Q: The target is a TIGR02450 family Trp-rich protein from Nitrosomonadales.

Target sequence: MNSLKRVTSPKKLLMSKWTAVSPSHKEKHFIVTKLVMPALHNQVIEHIEVEAVHSKRSQSIPLQQLNDTTIWSQGWV

Starting antibody Fv, numbered sequentially along each chain: VH: EVQLQQSGPELVKPGASVKMSCKASGYTFTDYDMNWVKQSHGKSLEWIGRINLRLGRKFYNQKFKGKATLTVDKSSRTAHMELRSLTSADSALYFCVRRDLDLPRDERYWGQGTTVTVSS VL: DILLTQSPAILSVSPGERVSFSCRASQSGNQVPHWYQQRTNGSPRLVIKYANILESGIPSRFSGSGSGTDFTLSINSVESEDIADYYCQQTHDGLVTFGGGTKLEIK

In silico complex, binder last:
């Protein structure tokens, strides 16, 4: 597993596929569905929404969390 | 709320081993890793390794392989760390650190620390 | 391994001043650092995660910035409760490393 170049541009994350390394709630596979825009300023994007394939449940996470190989594996595996 | 209770201080002789414990309290369904961190006199922090509480999967800092052994007792929800062949360099404050793996939570809970003093 | 260098070792400021803590990585890693505060006789606590996200319950006077190899924690108006040691922490290939810390003092 090599994750060193996961997040280089927020816009490239849309529709990308991810696997939770330690899945909970039977939610193993995810898709990035949204870039969460800053509310009031031209600030950088800090959060994304991920949707679990199985449950369709969506959650907002820090986009830099995708670089954490203890939480995420790139792709569906 | 999650609280971590670590075992009490240890005064030990060089060459001995010590085994310390870290027990989580509070309600949780979350999968988590228990990490261990050494804090030396200069206040430097060194990560020792982690063990997944549910699966027992381990990952060590190479510096601590052969020195530290991480285990879990799932029935008591207690994590243990054993340090072997103690020297004065092992005198330090040792924290357990629980990292919840549930999304979107990336919560980290630190124990109060266990002091190990290796007397010459 | 990625080495994290924090400078300076000690920051001495007056109440109300802005202060910045530096964390420099020896190479660009696959994660951005987190920042911890440790008060005397306390355990570390997370104040900034993923370089610039304020942890819940942490005063808004704290902020984080930086990219690549250079990262900064800032307090825009220092209060006496902010006296502590501050550490940056990064994970690279599953290995966790901490910076050497910066002590914040009040003059």
């Amino acid at each position: 597993m090599n994750s060193l170049k996961r997040v280089t541009s927020p816009k490239k994350l849309l529709m990308s596929k991810w696997t939770a390394v330690s899945p909970s709630h039977k939610e193993k596979h995810f898709i990035v569905t949204k870039l969460v825009m800053p509310a009031l300023h031209n600030q950088v994007i800090e959060h994304i929404e991920v949707e679990a394939v199985h449950s369709k449940r969506s959650q907002s996470i820090p986009l830099q969390q995708l670089n954490d190989t203890t939480i995420w594996s790139q792709g569906w595996v | 709320e999650v609280q971590l209770q670590q075992s009490g201080p240890e005064l030990v002789k060089p060459g001995a081993s010590v085994k310390m414990s870290c027990k989580a309290s509070g309600y949780t369904f979350t999968d988590y890793d228990m990490n261990w961190v050494k804090q030396s006199h200069g206040k430097s922090l060194e990560w020792i390794g982690r063990i997944n509480l549910r699966l027992g999967r381990k990952f060590y800092n190479q510096k601590f392989k052969g020195k530290a052994t991480l285990t879990v007792d799932k029935s008591s929800r207690t994590a243990h760390m054993e340090l072997r062949s103690l020297t004065s360099a092992d005198s330090a404050l040792y924290f357990c650190v629980r990292r919840d793996l549930d999304l979107p939570r990336d919560e980290r809970y630190w124990g109060q620390g266990t002091t190990v003093t290796v007397s010459s | 391994d990625i080495l994290l260098t924090q400078s300076p070792a000690i920051l001495s400021v007056s109440p109300g001043e802005r202060v910045s803590f530096s964390c420099r990585a020896s190479q660009s890693g696959n994660q951005v650092p987190h920042w911890y505060q440790q008060r005397t006789n306390g355990s570390p606590r997370l104040v900034i995660k993923y370089a610039n996200i304020l942890e819940s319950g942490i005063p808004s006077r704290f902020s984080g910035s930086g990219s690549g190899t250079d990262f900064t924690l800032s307090i825009n108006s220092v209060e006496s409760e902010d006296i502590a040691d501050y550490y940056c922490q990064q994970t690279h290939d599953g290995l966790v490393t901490f910076g050497g810390g910066t002590k914040l003092e009040i003059k």

A: The structures and binding effects here are model predictions, so experiments might show something different.

Q: What verdict would you give heavy R50Y with heavy P104T?

A: Unfavourable; predicted binding goes down. In the parent, the best design so far, heavy R50 grazes target T70, and heavy P104 lies loosely against target Q59, S60, I61 and Q65. The variant has no reliable pose, so contacts cannot explain the loss.

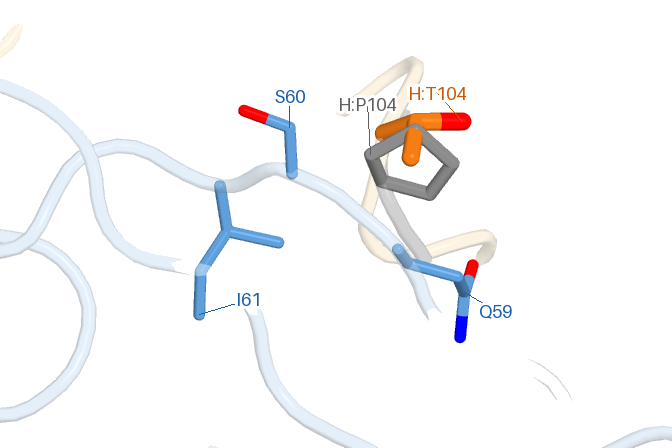
Heavy P104T beside target Q59, S60 and I61, with the old side chain gray, the new one orange and target residues blue. These views use one predicted model apiece and draw its polar contacts as dashes; the description keeps to bonds found in a majority of the models.

Q: Are heavy L101R and light V32L likely to strengthen binding?

A: No, they probably weaken it. Heavy L101 brushes target S22 and T70, while light V32 rests on target Q64. Both new side chains are larger and one is charged, so they may fit poorly, but the pose is too uncertain to tell.

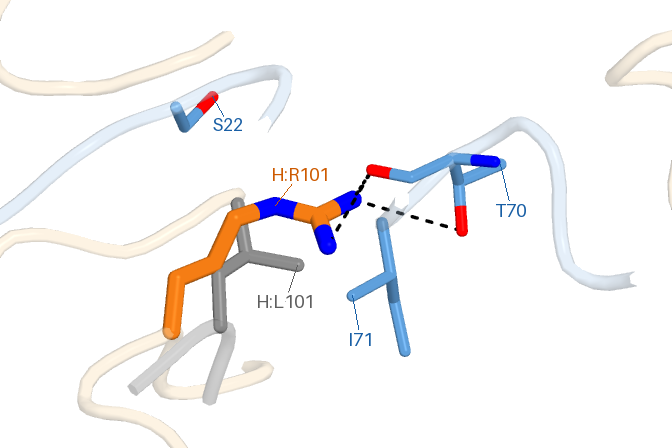
Heavy L101R with target S22, T70 and I71.

Q: Imagine the parent with only light Y50H and light H92D. How would its affinity compare?

A: Much lower, by prediction. Light Y50 lies against target P62, Q64 and Q65, whereas light H92 hardly reaches target L4. No dependable pose emerges. Histidine's smaller, more polar ring may cover that patch less well, though the new aspartate could also contribute.

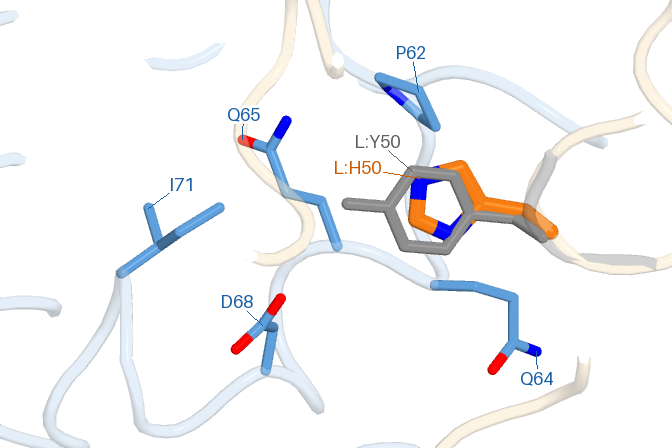
Light Y50H, laid onto the parent's pose, with target P62, Q64, Q65, D68 and I71.

Q: What's the verdict on heavy P104Q, light N30G and light E55I?

A: Favourable: predicted binding improves, and this becomes the parent. Heavy Q104 settles against target Q59, which proline only grazed. Nearby, heavy D106 and the backbone of heavy L103 gain hydrogen bonds to target Q65, although heavy D102 loses its bond to target S24. Light G30 gives up packing on target L4 but keeps the backbone bond to target N67. Light 55 has no steady contact either way. Removing proline may let CDR-H3 sit better, but no replacement is isolated.

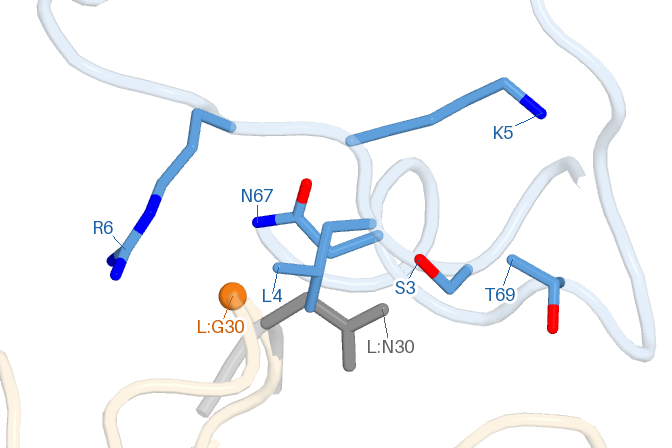
Light N30G with target L4, N67 and T69.

Q: How would you judge light Y50S with light G94A?

A: Strongly unfavourable; predicted binding drops sharply. Serine lacks the ring that covers target P62, Q64 and Q65, and alanine adds a methyl where light G94 skims target T69 and T70. The pose is unresolved, but a second large loss involving light Y50 suggests that the tyrosine matters.

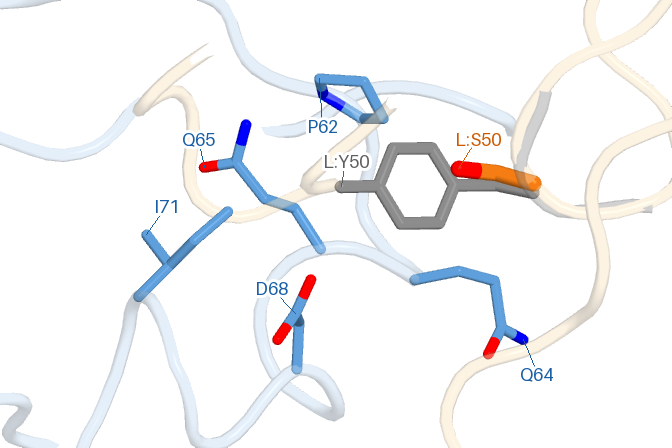
Light Y50S, laid onto the parent's pose, with target P62, Q64, Q65, D68 and I71.

Q: Should heavy R57Y and heavy D106R strengthen binding?

A: No, they probably weaken it greatly. Heavy 57 has no steady contact before or after. Heavy 106 trades its hydrogen bond to target Q65 for packing on target I71. Light T91 and D93 gain contacts along target D68 to T70, but light G30 and Q31 lose bonds to target N67, and light I53 leaves target H47. The long, positive arginine may unsettle the light chain's fit.

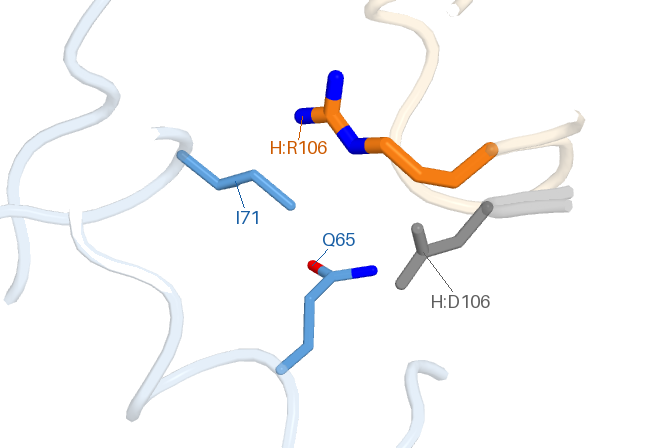
Heavy D106R with target Q65 and I71.

Q: Suppose the only differences are heavy D31N and heavy D106S. How would affinity compare?

A: Predicted affinity is roughly unchanged, and the parent stays. Heavy D31 only brushes target S22, whereas asparagine hydrogen-bonds to target S22 and S24 and to the backbone of S22 and P23. Heavy R54 also reaches that P23 backbone. Heavy S106, however, loses the bond to target Q65, so gain and loss may cancel.

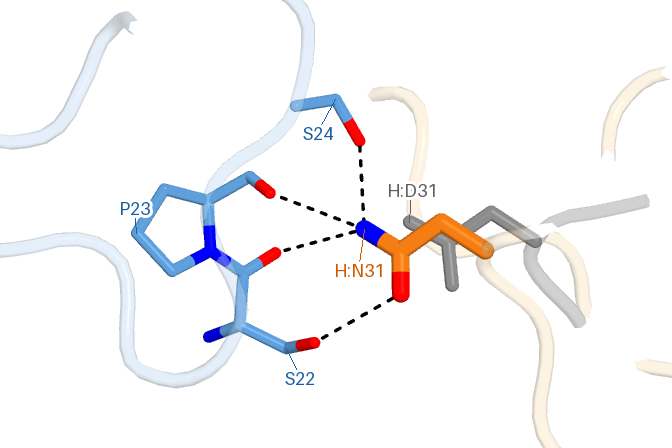
Heavy D31N with target S22, P23 and S24.

Q: What's the verdict on heavy Q104A with heavy D106S?

A: Unfavourable, with weaker predicted binding. Heavy A104 merely skims target Q59, where glutamine packs, and heavy S106 no longer bonds to target Q65. Heavy R54 gains a bond to the target P23 backbone, but that apparently cannot offset shortening both CDR-H3 side chains.

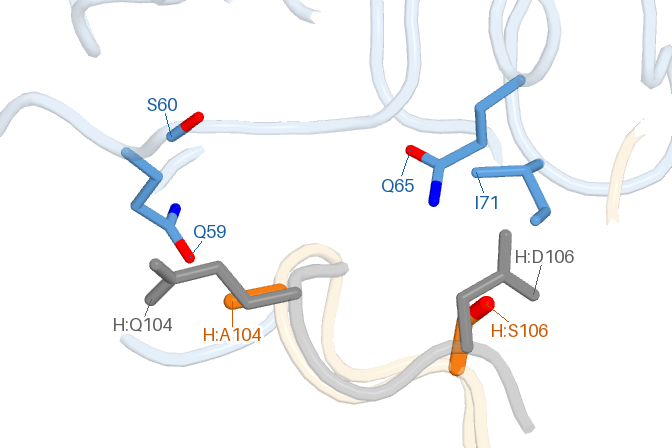
Heavy Q104A and D106S with target Q59, S60, Q65 and I71.

Q: What verdict would you give heavy D31N with light L95V?

A: Favourable; predicted binding goes up, and both are carried forward. Heavy N31 again bonds to target S24 and the backbone of S22 and P23. Its amide can donate hydrogen bonds to backbone carbonyls, which charged aspartate cannot. Heavy R54 bonds to the target P23 backbone, heavy L55 meets target S22, and light N52 bonds to target E46. Light 95 has no steady contact either way. Asparagine, now with heavy D106 intact, is the plausible contributor, though it is never tried alone.

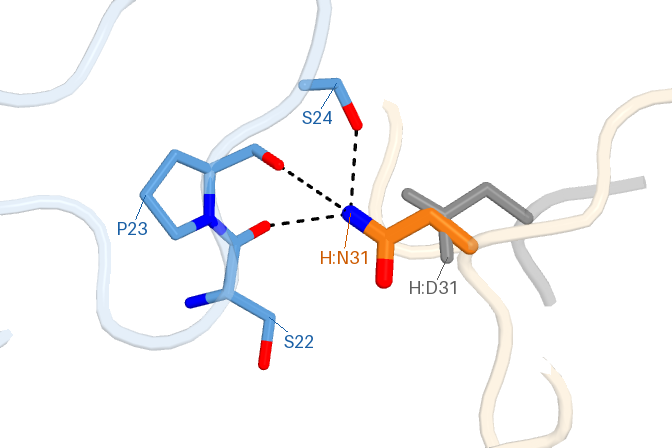
Heavy D31N with target S22, P23 and S24.

Q: Are heavy R108Y and light D93N likely to strengthen binding?

A: No, they are probably neutral, and neither is kept. Heavy 108 makes no lasting contact as either residue. Light 93 still grazes target T69 and now also target S3. Heavy L55 loses packing on target S22, and light Q31 on target N67, with little apparent cost.

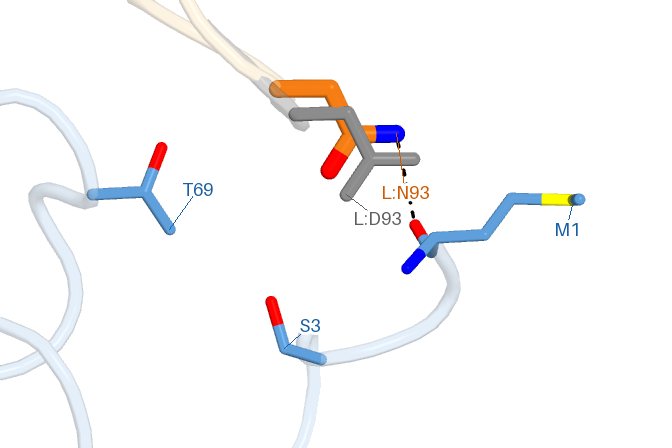
Light D93N with target M1, S3 and T69.

Q: Picture the parent with heavy F59L, L101F and L103H. How would affinity compare?

A: It is predicted to be far lower. Heavy 59 has no steady contact, and heavy F101 packs on target T70 where leucine brushed target S22 and S24. Heavy H103 keeps leucine's packing on target F30 and W72 and bonds to target Q59, but loses the backbone bond to target Q65. The pose shifts, and despite some new contacts, heavy N31 loses its bonds to target S24 and the S22 and P23 backbone. The rings may fit less well than the leucines.

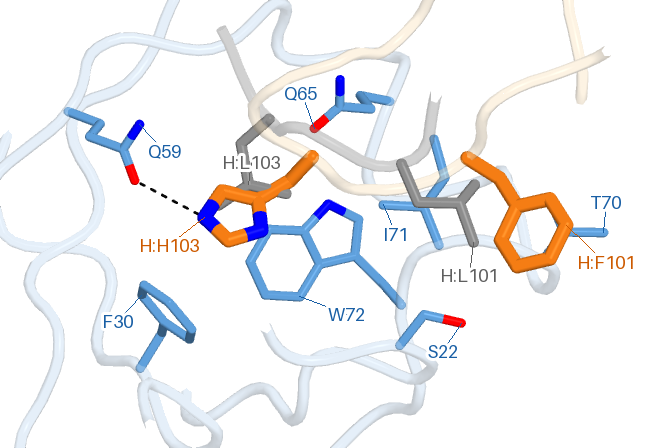
Heavy L103H and L101F with target S22, F30, Q59, Q65, T70 and W72.

Q: What's the verdict on heavy D33L with heavy E107T?

A: Favourable: modelled binding improves, making this the parent. Neither position touches the target steadily, before or after. Heavy N31, N52 and R54 gain hydrogen bonds to target S22, while bonds from heavy N31 to the target P23 backbone, heavy R57 to target S22 and light N52 to target E46 disappear. Removing these negative charges may help the loops settle, but the contacts give no direct explanation.

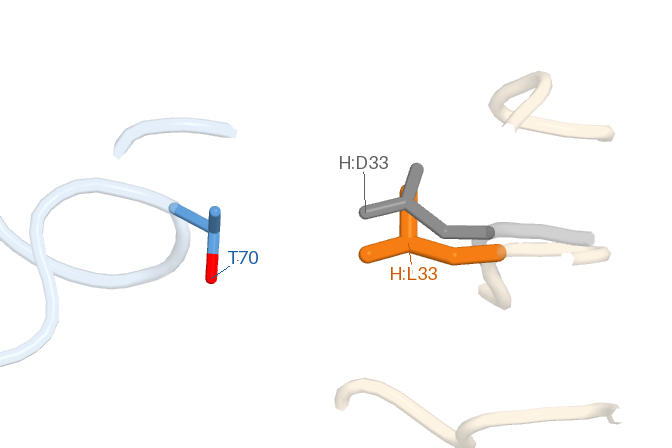
Heavy D33L with target T70.

Q: How would you rate light V32I with light I53L?

A: Unfavourable; computed binding goes down. Light I32 packs on target Q64 as valine does. Light L53 keeps target H47 and P62 and adds target E46, where light N52 switches from packing to a hydrogen bond. These contacts do not explain the loss; side-chain shape may matter here.

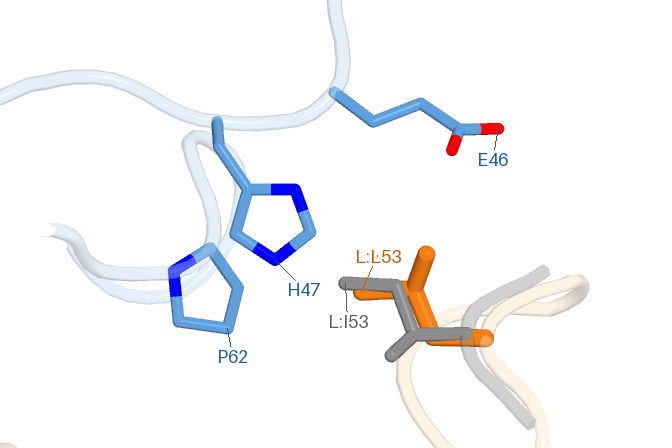
Light I53L with target E46, H47 and P62.

Q: Would heavy L101R and light V32S strengthen binding?

A: No, they probably weaken it a great deal. Heavy R101 presses on target S24, which leucine only brushes, and light S32 replaces packing on target Q64 with hydrogen bonds. Heavy L33 gains target T70, but heavy N31 loses its bonds to target S22 and S24. Bulk at heavy 101 may disturb that network, as the phenylalanine variant also suggests.

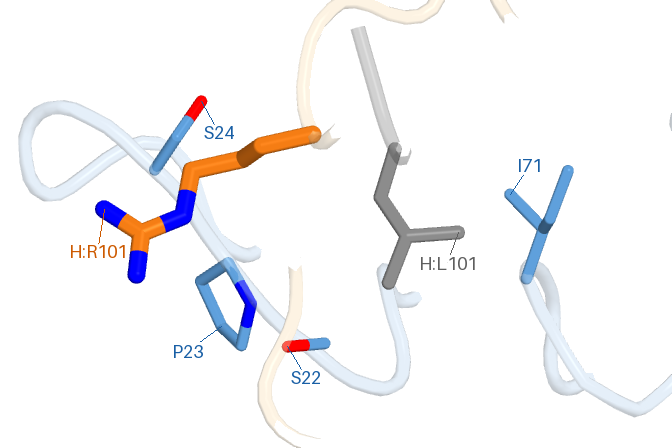
Heavy L101R with target S22, P23, S24 and I71.

Q: Imagine changing only heavy Q104G and light G94D. How would affinity compare?

A: Lower than the parent's, by prediction. Heavy G104 swaps side-chain packing on target Q59 for a backbone hydrogen bond. Light D94 bonds to target T69, which glycine only skims, and heavy N31 regains the target P23 backbone. The new bonds may not repay the lost packing or the cost of moving aspartate out of water.

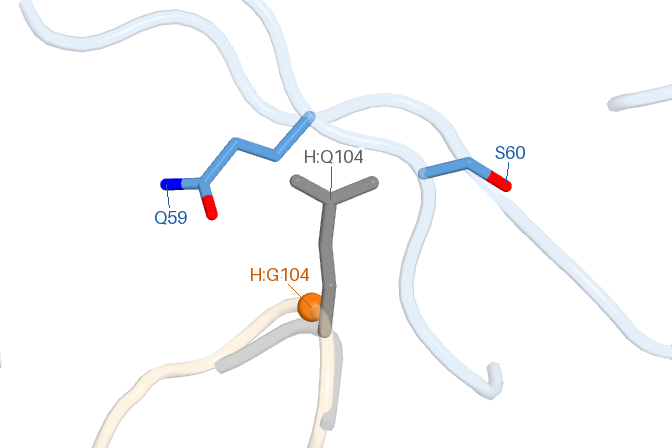
Heavy Q104G with target Q59 and S60.

Q: What's the verdict on light I53W with light D93Q?

A: Unfavourable, with weaker binding expected. Light W53 adds target I61 to isoleucine's contacts with H47 and P62, while light Q93 loses aspartate's faint touch on target S3 and T69. Heavy D102, heavy Q104 and light Y50 gain bonds to target H25, Q59 and D68, respectively. However, heavy N52 loses its bond to target S22, and heavy L103 its bond to target Q65. The large ring may nudge the whole interface.

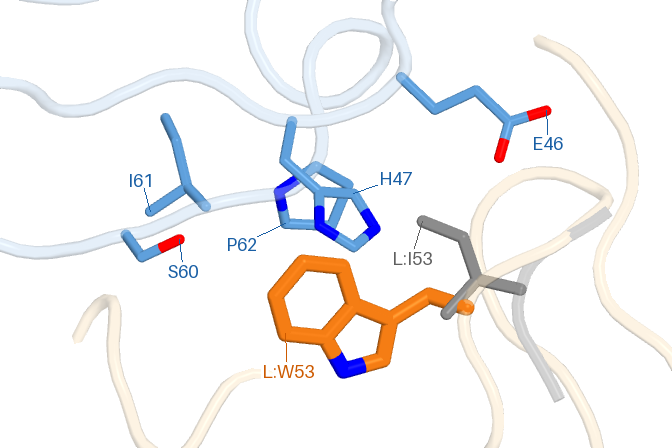
Light I53W with target H47, I61 and P62.

Q: What verdict would you give light N52S with light I53Y?

A: Unfavourable; predicted binding falls. Light S52 scarcely reaches target E46, on which asparagine packs. Light Y53 keeps target H47 and P62, packs on target E46 and bonds to its backbone, and light Y50 gains a bond to target D68. The richer contacts leave the loss unexplained, although every variant replacing light I53 so far fares worse.

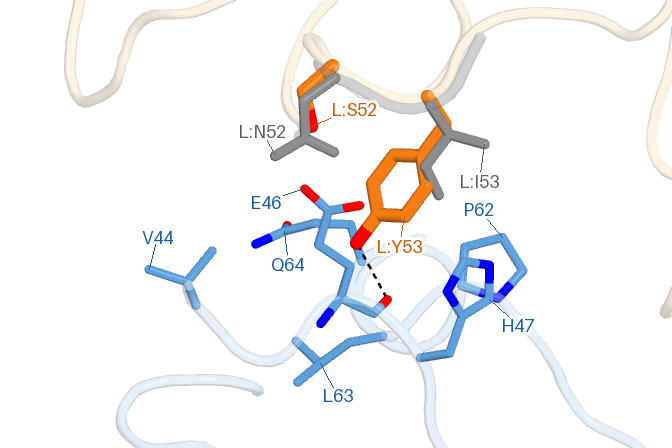
Light I53Y and N52S with target E46, H47 and P62.

Q: Are heavy R99H and light I53W likely to strengthen binding?

A: No, they probably weaken it severely. Heavy R99 forms a salt bridge with target D68, bonds to target T70 and packs on target I71. Histidine, shorter and mostly neutral, keeps only the packing, and heavy D106 ends up near the like charge of target D68. Light W53 again adds target I61; heavy L33 gains target T70 and light N52 loses target E46. The earlier tryptophan variant suffers less, which points to the lost arginine without isolating it.

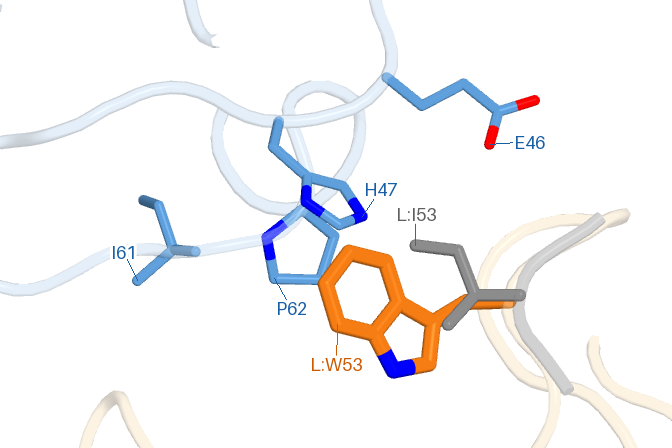
Light I53W with target E46, H47, I61 and P62.

Q: Which design comes out best overall?

A: The one carrying heavy D31N, D33L, P104Q and E107T with light N30G, E55I and L95V. Its predicted binding is far better than the starting design's, with moderate confidence in the interface.

Final sequence: VH: EVQLQQSGPELVKPGASVKMSCKASGYTFTNYLMNWVKQSHGKSLEWIGRINLRLGRKFYNQKFKGKATLTVDKSSRTAHMELRSLTSADSALYFCVRRDLDLQRDTRYWGQGTTVTVSS VL: DILLTQSPAILSVSPGERVSFSCRASQSGGQVPHWYQQRTNGSPRLVIKYANILISGIPSRFSGSGSGTDFTLSINSVESEDIADYYCQQTHDGVVTFGGGTKLEIK

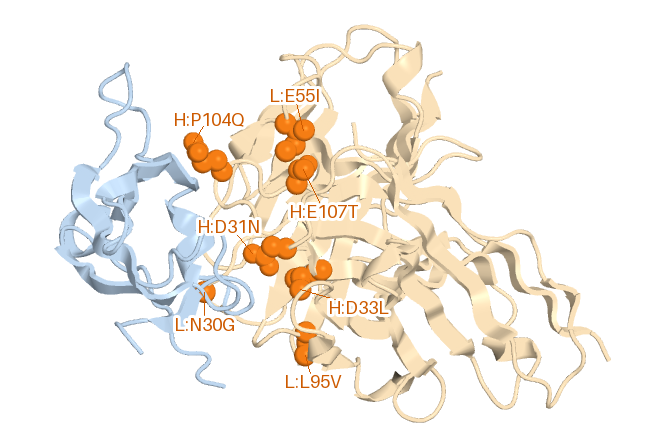
The whole final complex, with the target pale blue, the binder pale orange and side chains that differ from the start as orange spheres.

Q: What does this target want from a binder?

A: The predictions favor a long, positive arginine at heavy 99 for target D68, T70 and I71, and a hydrophobic leucine at heavy 103 for target F30 and W72. Beside these, glutamine at heavy 104 packs on target Q59, and aspartate at heavy 106 accepts a hydrogen bond from target Q65. The target's S22 to S24 loop suits hydrogen-bond donors, namely heavy N31, N52 and R54, with heavy L55 packed alongside.

On the light chain, they favor the broad ring of Y50 over target P62, Q64 and Q65, and compact, branched V32 on target Q64 and I53 on target H47 and P62. Light Q31 rests on target N67 and D68, and light N52 on target E46.

They disfavor losing heavy R99 or light Y50, enlarging heavy 101, shrinking heavy 104, putting arginine at heavy 106, and replacing light V32 or I53. Since every variant combines replacements, each preference is an inference, and extra contacts alone often fail to improve predicted binding.